# Designing a minibinder against a YbaK-like domain

This site on a gammaproteobacterial YbaK/aminoacyl-tRNA synthetase-associated domain-containing protein poses a mixed chemical problem. An exposed strand offers backbone hydrogen bonds, but it lies among tyrosines and charges of both signs, so a binder must compensate polar groups for the water it displaces. All structures and outcomes here are computed, and none has been measured.

Target sequence: MSLHARNLALLEEHAIAYREVSHEAVLDYPTAHVVRQRFGLRGVESKSLFLRLKDGTYAMLVTLEGARADWSQLKALLGTRPSVASDEELVRLTGCVPQCACPLGHAEDIVLLVDEAIFRHDYLIYSPGPPERTLEVATADLARLLPQLPNRVLHYRSG

Starting 79-residue binder: RRVPVFDILRATASKEERLKVIEAFVANPRTGMMETALMEFYETGEPGGTTLRASPALIREVFAAAGVPPSDEVERLLQ

The two are predicted to dock like this:
Amino acid sequence: MSLHARNLALLEEHAIAYREVSHEAVLDYPTAHVVRQRFGLRGVESKSLFLRLKDGTYAMLVTLEGARADWSQLKALLGTRPSVASDEELVRLTGCVPQCACPLGHAEDIVLLVDEAIFRHDYLIYSPGPPERTLEVATADLARLLPQLPNRVLHYRSG
Amino acid sequence: RRVPVFDILRATASKEERLKVIEAFVANPRTGMMETALMEFYETGEPGGTTLRASPALIREVFAAAGVPPSDEVERLLQ
Repeated sequence: MSLHARNLALLEEHAIAYREVSHEAVLDYPTAHVVRQRFGLRGVESKSLFLRLKDGTYAMLVTLEGARADWSQLKALLGTRPSVASDEELVRLTGCVPQCACPLGHAEDIVLLVDEAIFRHDYLIYSPGPPERTLEVATADLARLLPQLPNRVLHYRSG
Repeated sequence: RRVPVFDILRATASKEERLKVIEAFVANPRTGMMETALMEFYETGEPGGTTLRASPALIREVFAAAGVPPSDEVERLLQ
């Protein structure tokens, strides 16, 4: 099952309503802005960063676009300072496209670090895998989803 | 089970009832992000490169809030 299909199945299995839009590939912020305006998307833009830990395990940081990664906090939460995983690792282990990391739908051995700032907004927009698709979902529904995931979920605070 | 929201609207024959249902989708925090897509569909009949999905239970909640009983066609789609 593709990453895209896993993301849609995840939302549907948990009765989460969603909007999906089809568009040109979004691999940078200016293009994301054009798509947001074209479709009148209301959600805040997500940003995801795939991390490699020294013990060979992996984590996905899910935060807001424009936020800087707090590496001290990541070290404290993970127990060791992580590095950014390579594009090859991202593709192989998650099925994401480089520069288009997807926050959800990952194997349970990938730790999720989820930015609490997301939940100050009503809606989140994020990639379900393909750079040509964007999902928009209520953050209250995502808050209910996270504790039901088989993944270990850690709470992260940007800013 | 996912349900295509545009099919639900097509199966709601009255233009007045469609608008009531759309307003209820917009008012519901779990579906309010659909507003721009729903209004474009109401005005043009076209999905505009957008897919909208919700569970049968959530759609029934929306119809109840709208005061619009689901038609026989809508009930079939919700099964």

Each variant mutates the template, the best binder so far. Target residues are labelled as such; all others are the binder's.

## Variant 1

Thr50 hydrogen-bonds to target Arg19 and touches target Val21, while Thr51 pairs backbones with target Glu20. Does Thr50 to Ile with Thr51 to Tyr make binding worse?

Prediction: Yes, far worse. No reliable binding arrangement emerges. Losing the Thr50 hydroxyl may matter, but the mutations' effects cannot be separated.

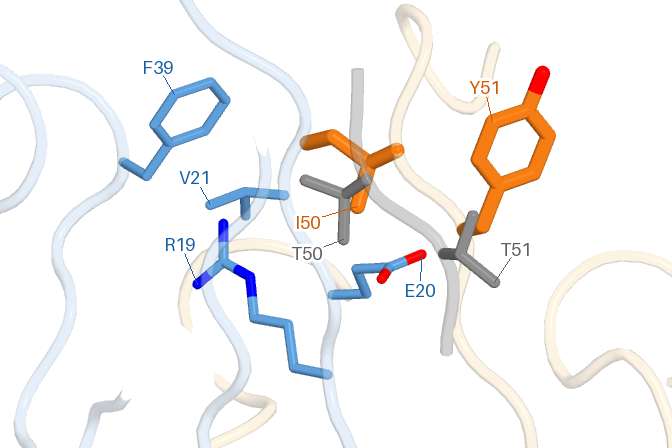
Thr50 to Ile and Thr51 to Tyr, overlaid on the template's pose near target Arg19, Glu20 and Val21, with old side chains gray, new ones orange and target residues blue. Each close-up shows one of several predicted models, with close polar atoms joined by dashes; the description keeps to bonds found in a majority of the models.

## Variant 2

Met33 rests against target Tyr18, Tyr123 and Glu136, and Thr51 pairs with target Glu20. Does Met33 to Gly with Thr51 to Phe weaken or strengthen association?

Prediction: It weakens it greatly. The binder cannot be placed with confidence. Glycine removes a packing side chain and may loosen the helix, though Phe51 could contribute.

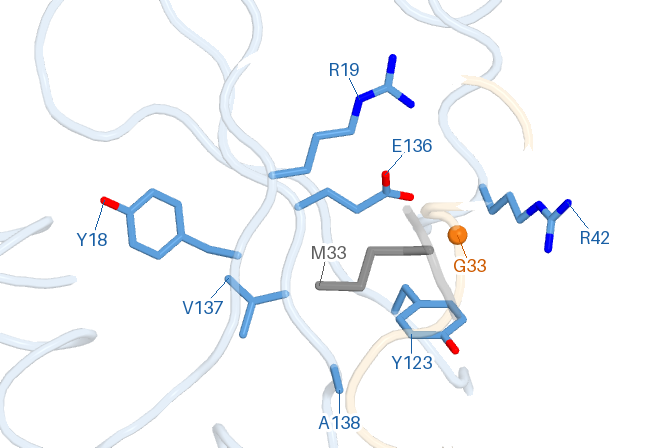
Met33 to Gly, overlaid on the template's pose near target Tyr18, Tyr123 and Glu136.

## Variant 3

Met33 lies against target Tyr18, Tyr123 and Glu136, and Ala37 grazes target Arg19. Which tag fits Met33 to Tyr with Ala37 to Gln: better, worse or tie?

Prediction: Worse, by a wide margin. There is no dependable complex to show which larger side chain is responsible.

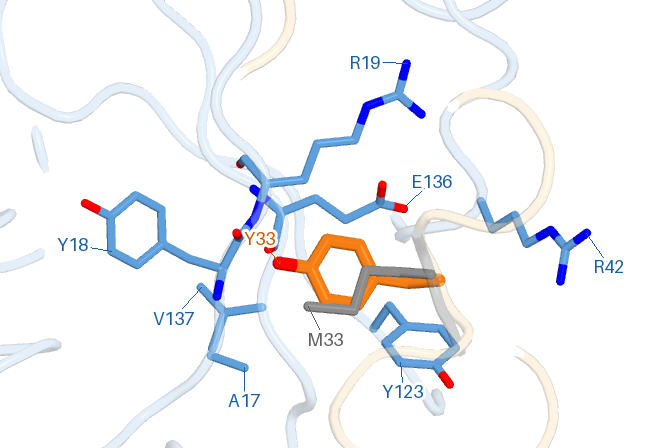
Met33 to Tyr, overlaid on the template's pose near target Tyr18, Tyr123 and Glu136.

## Variant 4

Ala37 only just reaches target Arg19. Is Ala37 to Trp a downgrade?

Prediction: Yes, a large one. The binder's placement becomes uncertain, plausibly because an indole ring needs more room than this helix position offers.

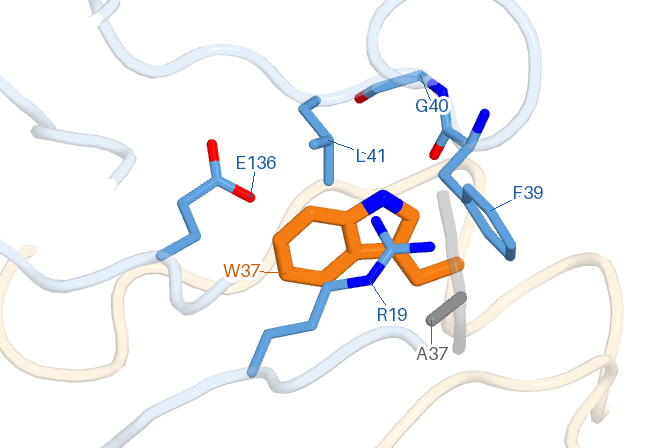
Ala37 to Trp, overlaid on the template's pose near target Arg19 and Phe39.

## Variant 5

Met39, in the third helix, has no lasting target contact. Would you keep Met39 to Arg or drop it?

Prediction: Keep it; modelled binding improves greatly, and this becomes the template. Arg39 also makes no steady contact, although Thr36 now settles against target Gly40. The effect may be indirect; the contacts do not explain its size.

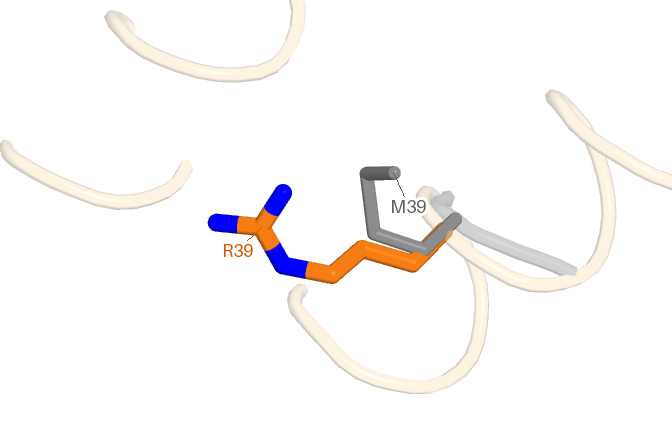
Met39 to Arg, with no target residue near enough to draw.

## Variant 6

Ala37 still brushes target Arg19. Is Ala37 to Pro likely to reinforce the interaction?

Prediction: No, it likely undermines it. Pro37 presses against target Arg19 and Thr50 gains a hydrogen bond to target Glu20, but Thr36 loses those to target Arg19, Phe39 and Gly40. Proline probably distorts the helix.

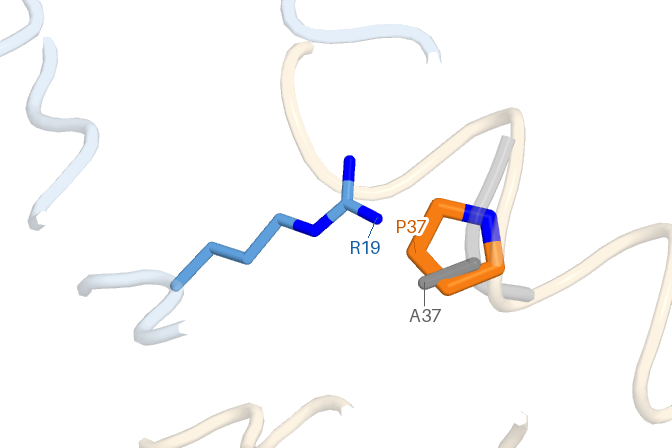
Ala37 to Pro beside target Arg19.

## Variant 7

Glu17 and Lys20, in the second helix, make no persistent target contact. Does Glu17 to Lys with Lys20 to Arg bind worse than the template?

Prediction: No, they are comparable, and the template stays. The new side chains also miss the target, which probably explains why even a charge reversal is tolerated.

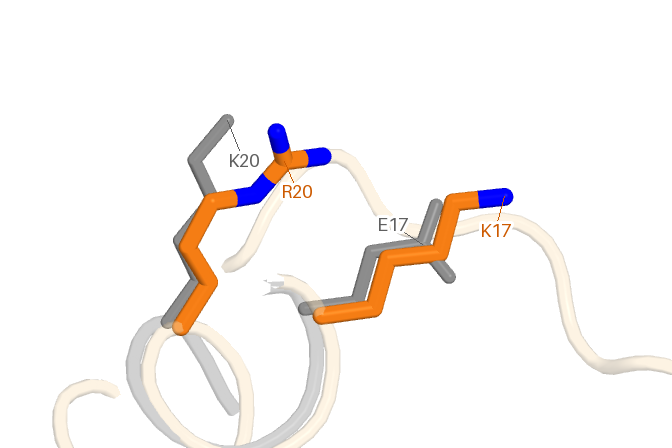
Glu17 to Lys and Lys20 to Arg, with no target residue near enough to draw.

## Variant 8

Met33 nestles among target Tyr18, Tyr123, Glu136 and Val137. Does Met33 to Tyr alone weaken or strengthen association?

Prediction: Neither, so Met33 stays. Tyr33 keeps these neighbors and hydrogen-bonds to the backbone of target Ala17 and Tyr18. Losses may offset this: Pro29 and Gly32 no longer bond to target Tyr123, nor Thr36 to target Arg19. The tie casts suspicion on Gln37 in variant 3, although that template differed.

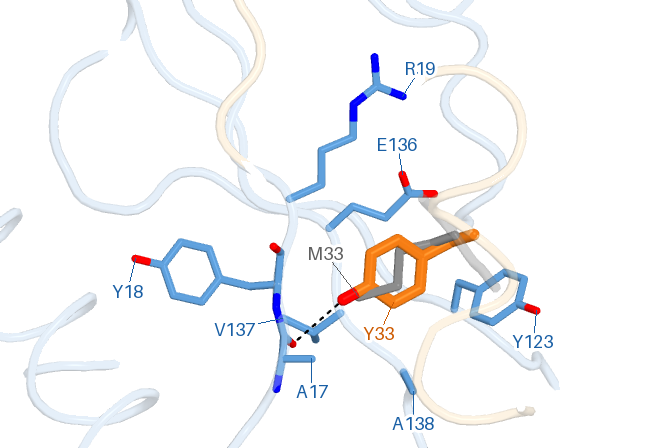
Met33 to Tyr among target Ala17, Tyr18, Tyr123 and Glu136.

## Variant 9

Arg30, in a loop, forms a salt bridge with target Asp141 and bonds to target Ala15; Thr50 bonds to target Arg19. Is Arg30 to Met with Thr50 to Gly better, worse or a tie?

Prediction: Far worse. Those bonds vanish, leaving Met30 against target Ala140 and Gly50 skimming target Glu20. Gly49 also unpairs from target Ser22, and Thr36 loses hydrogen bonds. Both lost charge pairing and a looser strand could contribute.

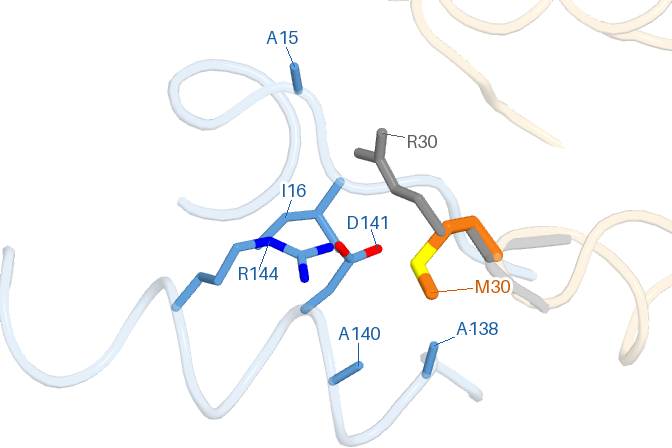
Arg30 to Met near target Ala15, Ala140 and Asp141.

## Variant 10

Met33 occupies the patch formed by target Tyr18, Tyr123, Glu136 and Val137. Should Met33 to Asp count as a downgrade?

Prediction: Yes, a severe one, with no trustworthy docking. A short carboxylate probably packs poorly here and is repelled by target Glu136.

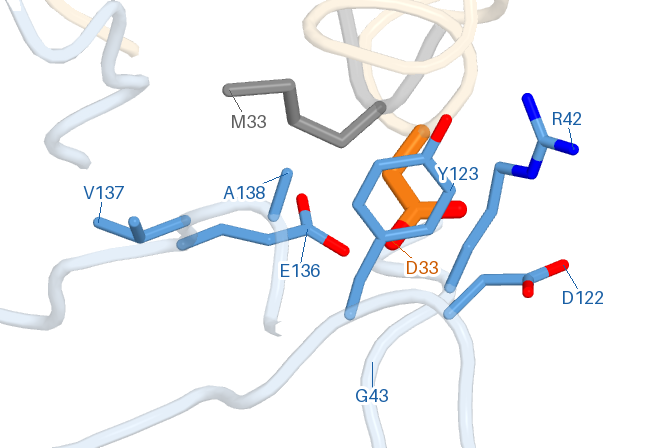
Met33 to Asp, overlaid on the template's pose near target Tyr123 and Glu136.

## Variant 11

Ser55, in a loop, leans on target Ala15. Would you keep Ser55 to Gln or drop it?

Prediction: Drop it; computed binding suffers. Gln55 adds a hydrogen bond to the backbone of target Ala15, while Arg30 loses packing against target Asp141. The new bond may not repay the cost of immobilizing a longer side chain.

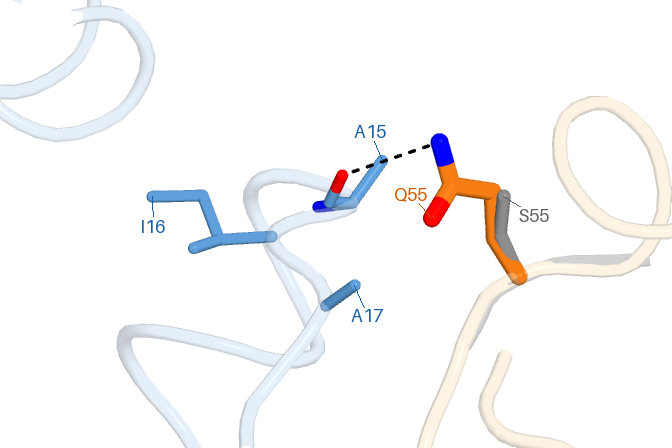
Ser55 to Gln beside target Ala15, Ile16 and Ala17.

## Variant 12

Arg2, near the binder's N-terminus, forms a salt bridge with target Glu12; Met34, in the third helix, grazes target Ala17 and Tyr18. Is Arg2 to Leu with Met34 to Phe likely to reinforce the interaction?

Prediction: Yes, and both join the template. Leu2 lies against target Glu12, Ala15, Ile16 and Tyr18, and Phe34 against target Tyr18 and Arg19. Arg53 takes over the salt bridge, while Ser55 leaves target Ala15. Broader nonpolar packing probably helps, but neither mutation can be credited alone.

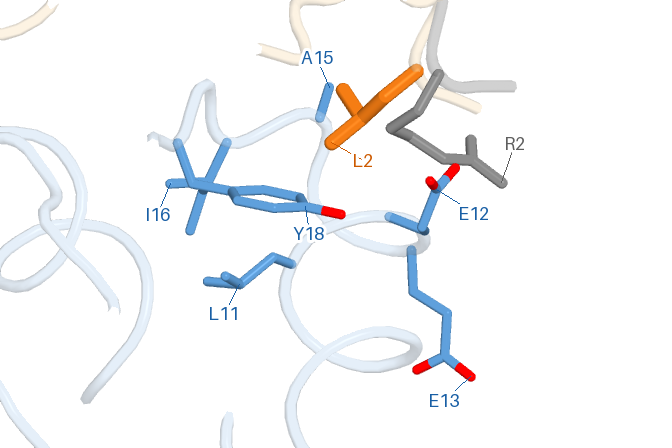
Arg2 to Leu among target Glu12, Ala15, Ile16 and Tyr18.

## Variant 13

Phe34 covers target Tyr18 and Arg19, and Ala37 lightly touches the latter. Does Phe34 to Leu with Ala37 to Trp make binding worse?

Prediction: Yes, far worse. Trp37 reaches target Arg19 and Phe39, but Thr36 loses its hydrogen bonds to them, and neither Leu34 nor Met33 packs against target Tyr18. Crowding by tryptophan would fit variant 4, though Leu34 may share responsibility.

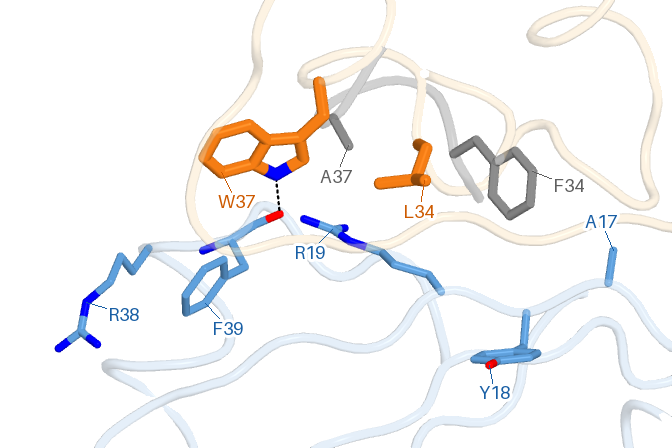
Phe34 to Leu and Ala37 to Trp near target Tyr18, Arg19 and Phe39.

## Variant 14

Met33 sits in the patch around target Tyr123, and Phe34 against target Tyr18 and Arg19. Does Met33 to Phe with Phe34 to Met weaken or strengthen association?

Prediction: Neither, so the template stands. Phe33 extends to target Ala17 and Arg19, while Met34 makes only glancing contact. Bonds from Pro29 and Gly32 to target Tyr123, and from Thr36 to target Arg19, disappear. Wider packing at 33 may balance these losses.

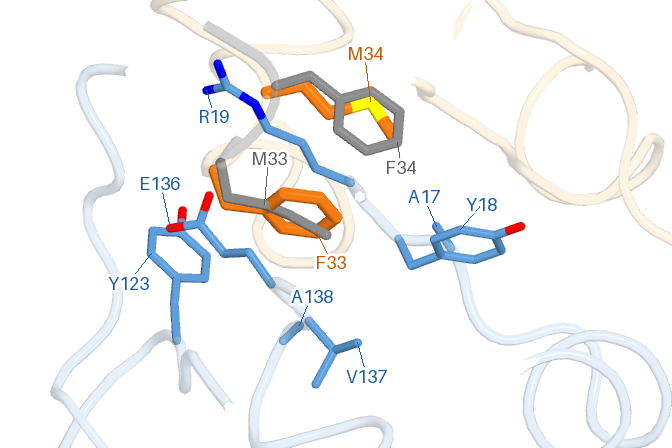
Met33 to Phe and Phe34 to Met near target Tyr18, Arg19 and Tyr123.

## Variant 15

Met33 and Phe34 both contact target Tyr18. How would you tag Met33 to Phe with Phe34 to Glu: better, worse or tie?

Prediction: Much worse. Phe33 packs as in variant 14, but Glu34 scarcely reaches target Tyr18, and Thr36 additionally loses its bond to target Phe39. These variants differ only at 34, suggesting that a carboxylate is costly to bury there, even near target Arg19.

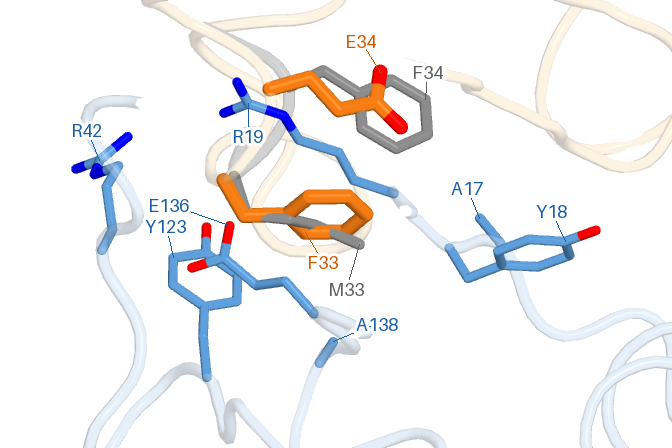
Met33 to Phe and Phe34 to Glu near target Tyr18, Arg19 and Glu136.

## Variant 16

Met33 contacts target Tyr18, Tyr123, Glu136 and Val137; Leu52, on the strand, rests on target Arg19. Is Met33 to Tyr with Leu52 to Tyr a downgrade?

Prediction: Yes, a large one. Tyr52 gives up packing with target Arg19, Tyr33 trades target Tyr18 and Val137 for target Arg42, and Gly32 and Thr36 lose hydrogen bonds. An earlier template tolerates Tyr33, so the bulk of Tyr52, alone or in combination, is the likelier cause.

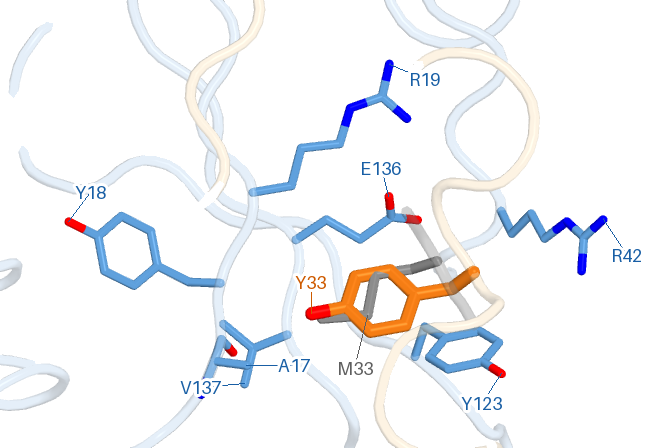
Met33 to Tyr near target Ala17, Arg42, Tyr123 and Glu136.

## What this target wants

The best design is variant 12, carrying Arg2 to Leu, Met34 to Phe and Met39 to Arg. It is predicted to bind far better than the start.

Final sequence: RLVPVFDILRATASKEERLKVIEAFVANPRTGMFETALREFYETGEPGGTTLRASPALIREVFAAAGVPPSDEVERLLQ

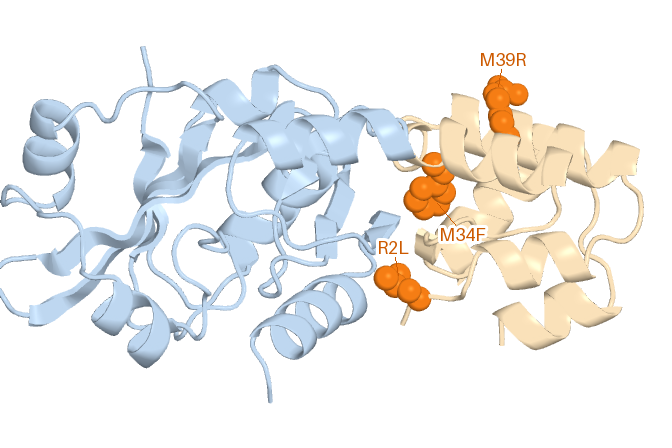
The final complex, with the target pale blue, the binder pale orange and side chains that differ from the start as orange spheres.

The predictions favor backbone pairing of Gly49, Thr51 and Arg53 with target Ser22, Glu20 and Tyr18. Around target Arg19, they favor hydroxyls at 36 and 50 and leucine at 52. Arg30, Glu35 and Arg53 complement the charges of target Asp141, Arg42 and Glu12.

For packing, they favor methionine or an aromatic ring at 33, and leucine at 2 together with phenylalanine at 34; Met34 serves comparably beside Phe33. They also favor a small alanine at 37 and, for unclear reasons, arginine at 39.

They argue against acids at 33 or 34, bulk or proline at 37, and glutamine at 55. Substitutions at 50 to 52 also fare poorly, though each comes with another mutation. An added contact deserves to be weighed against whatever it displaces elsewhere.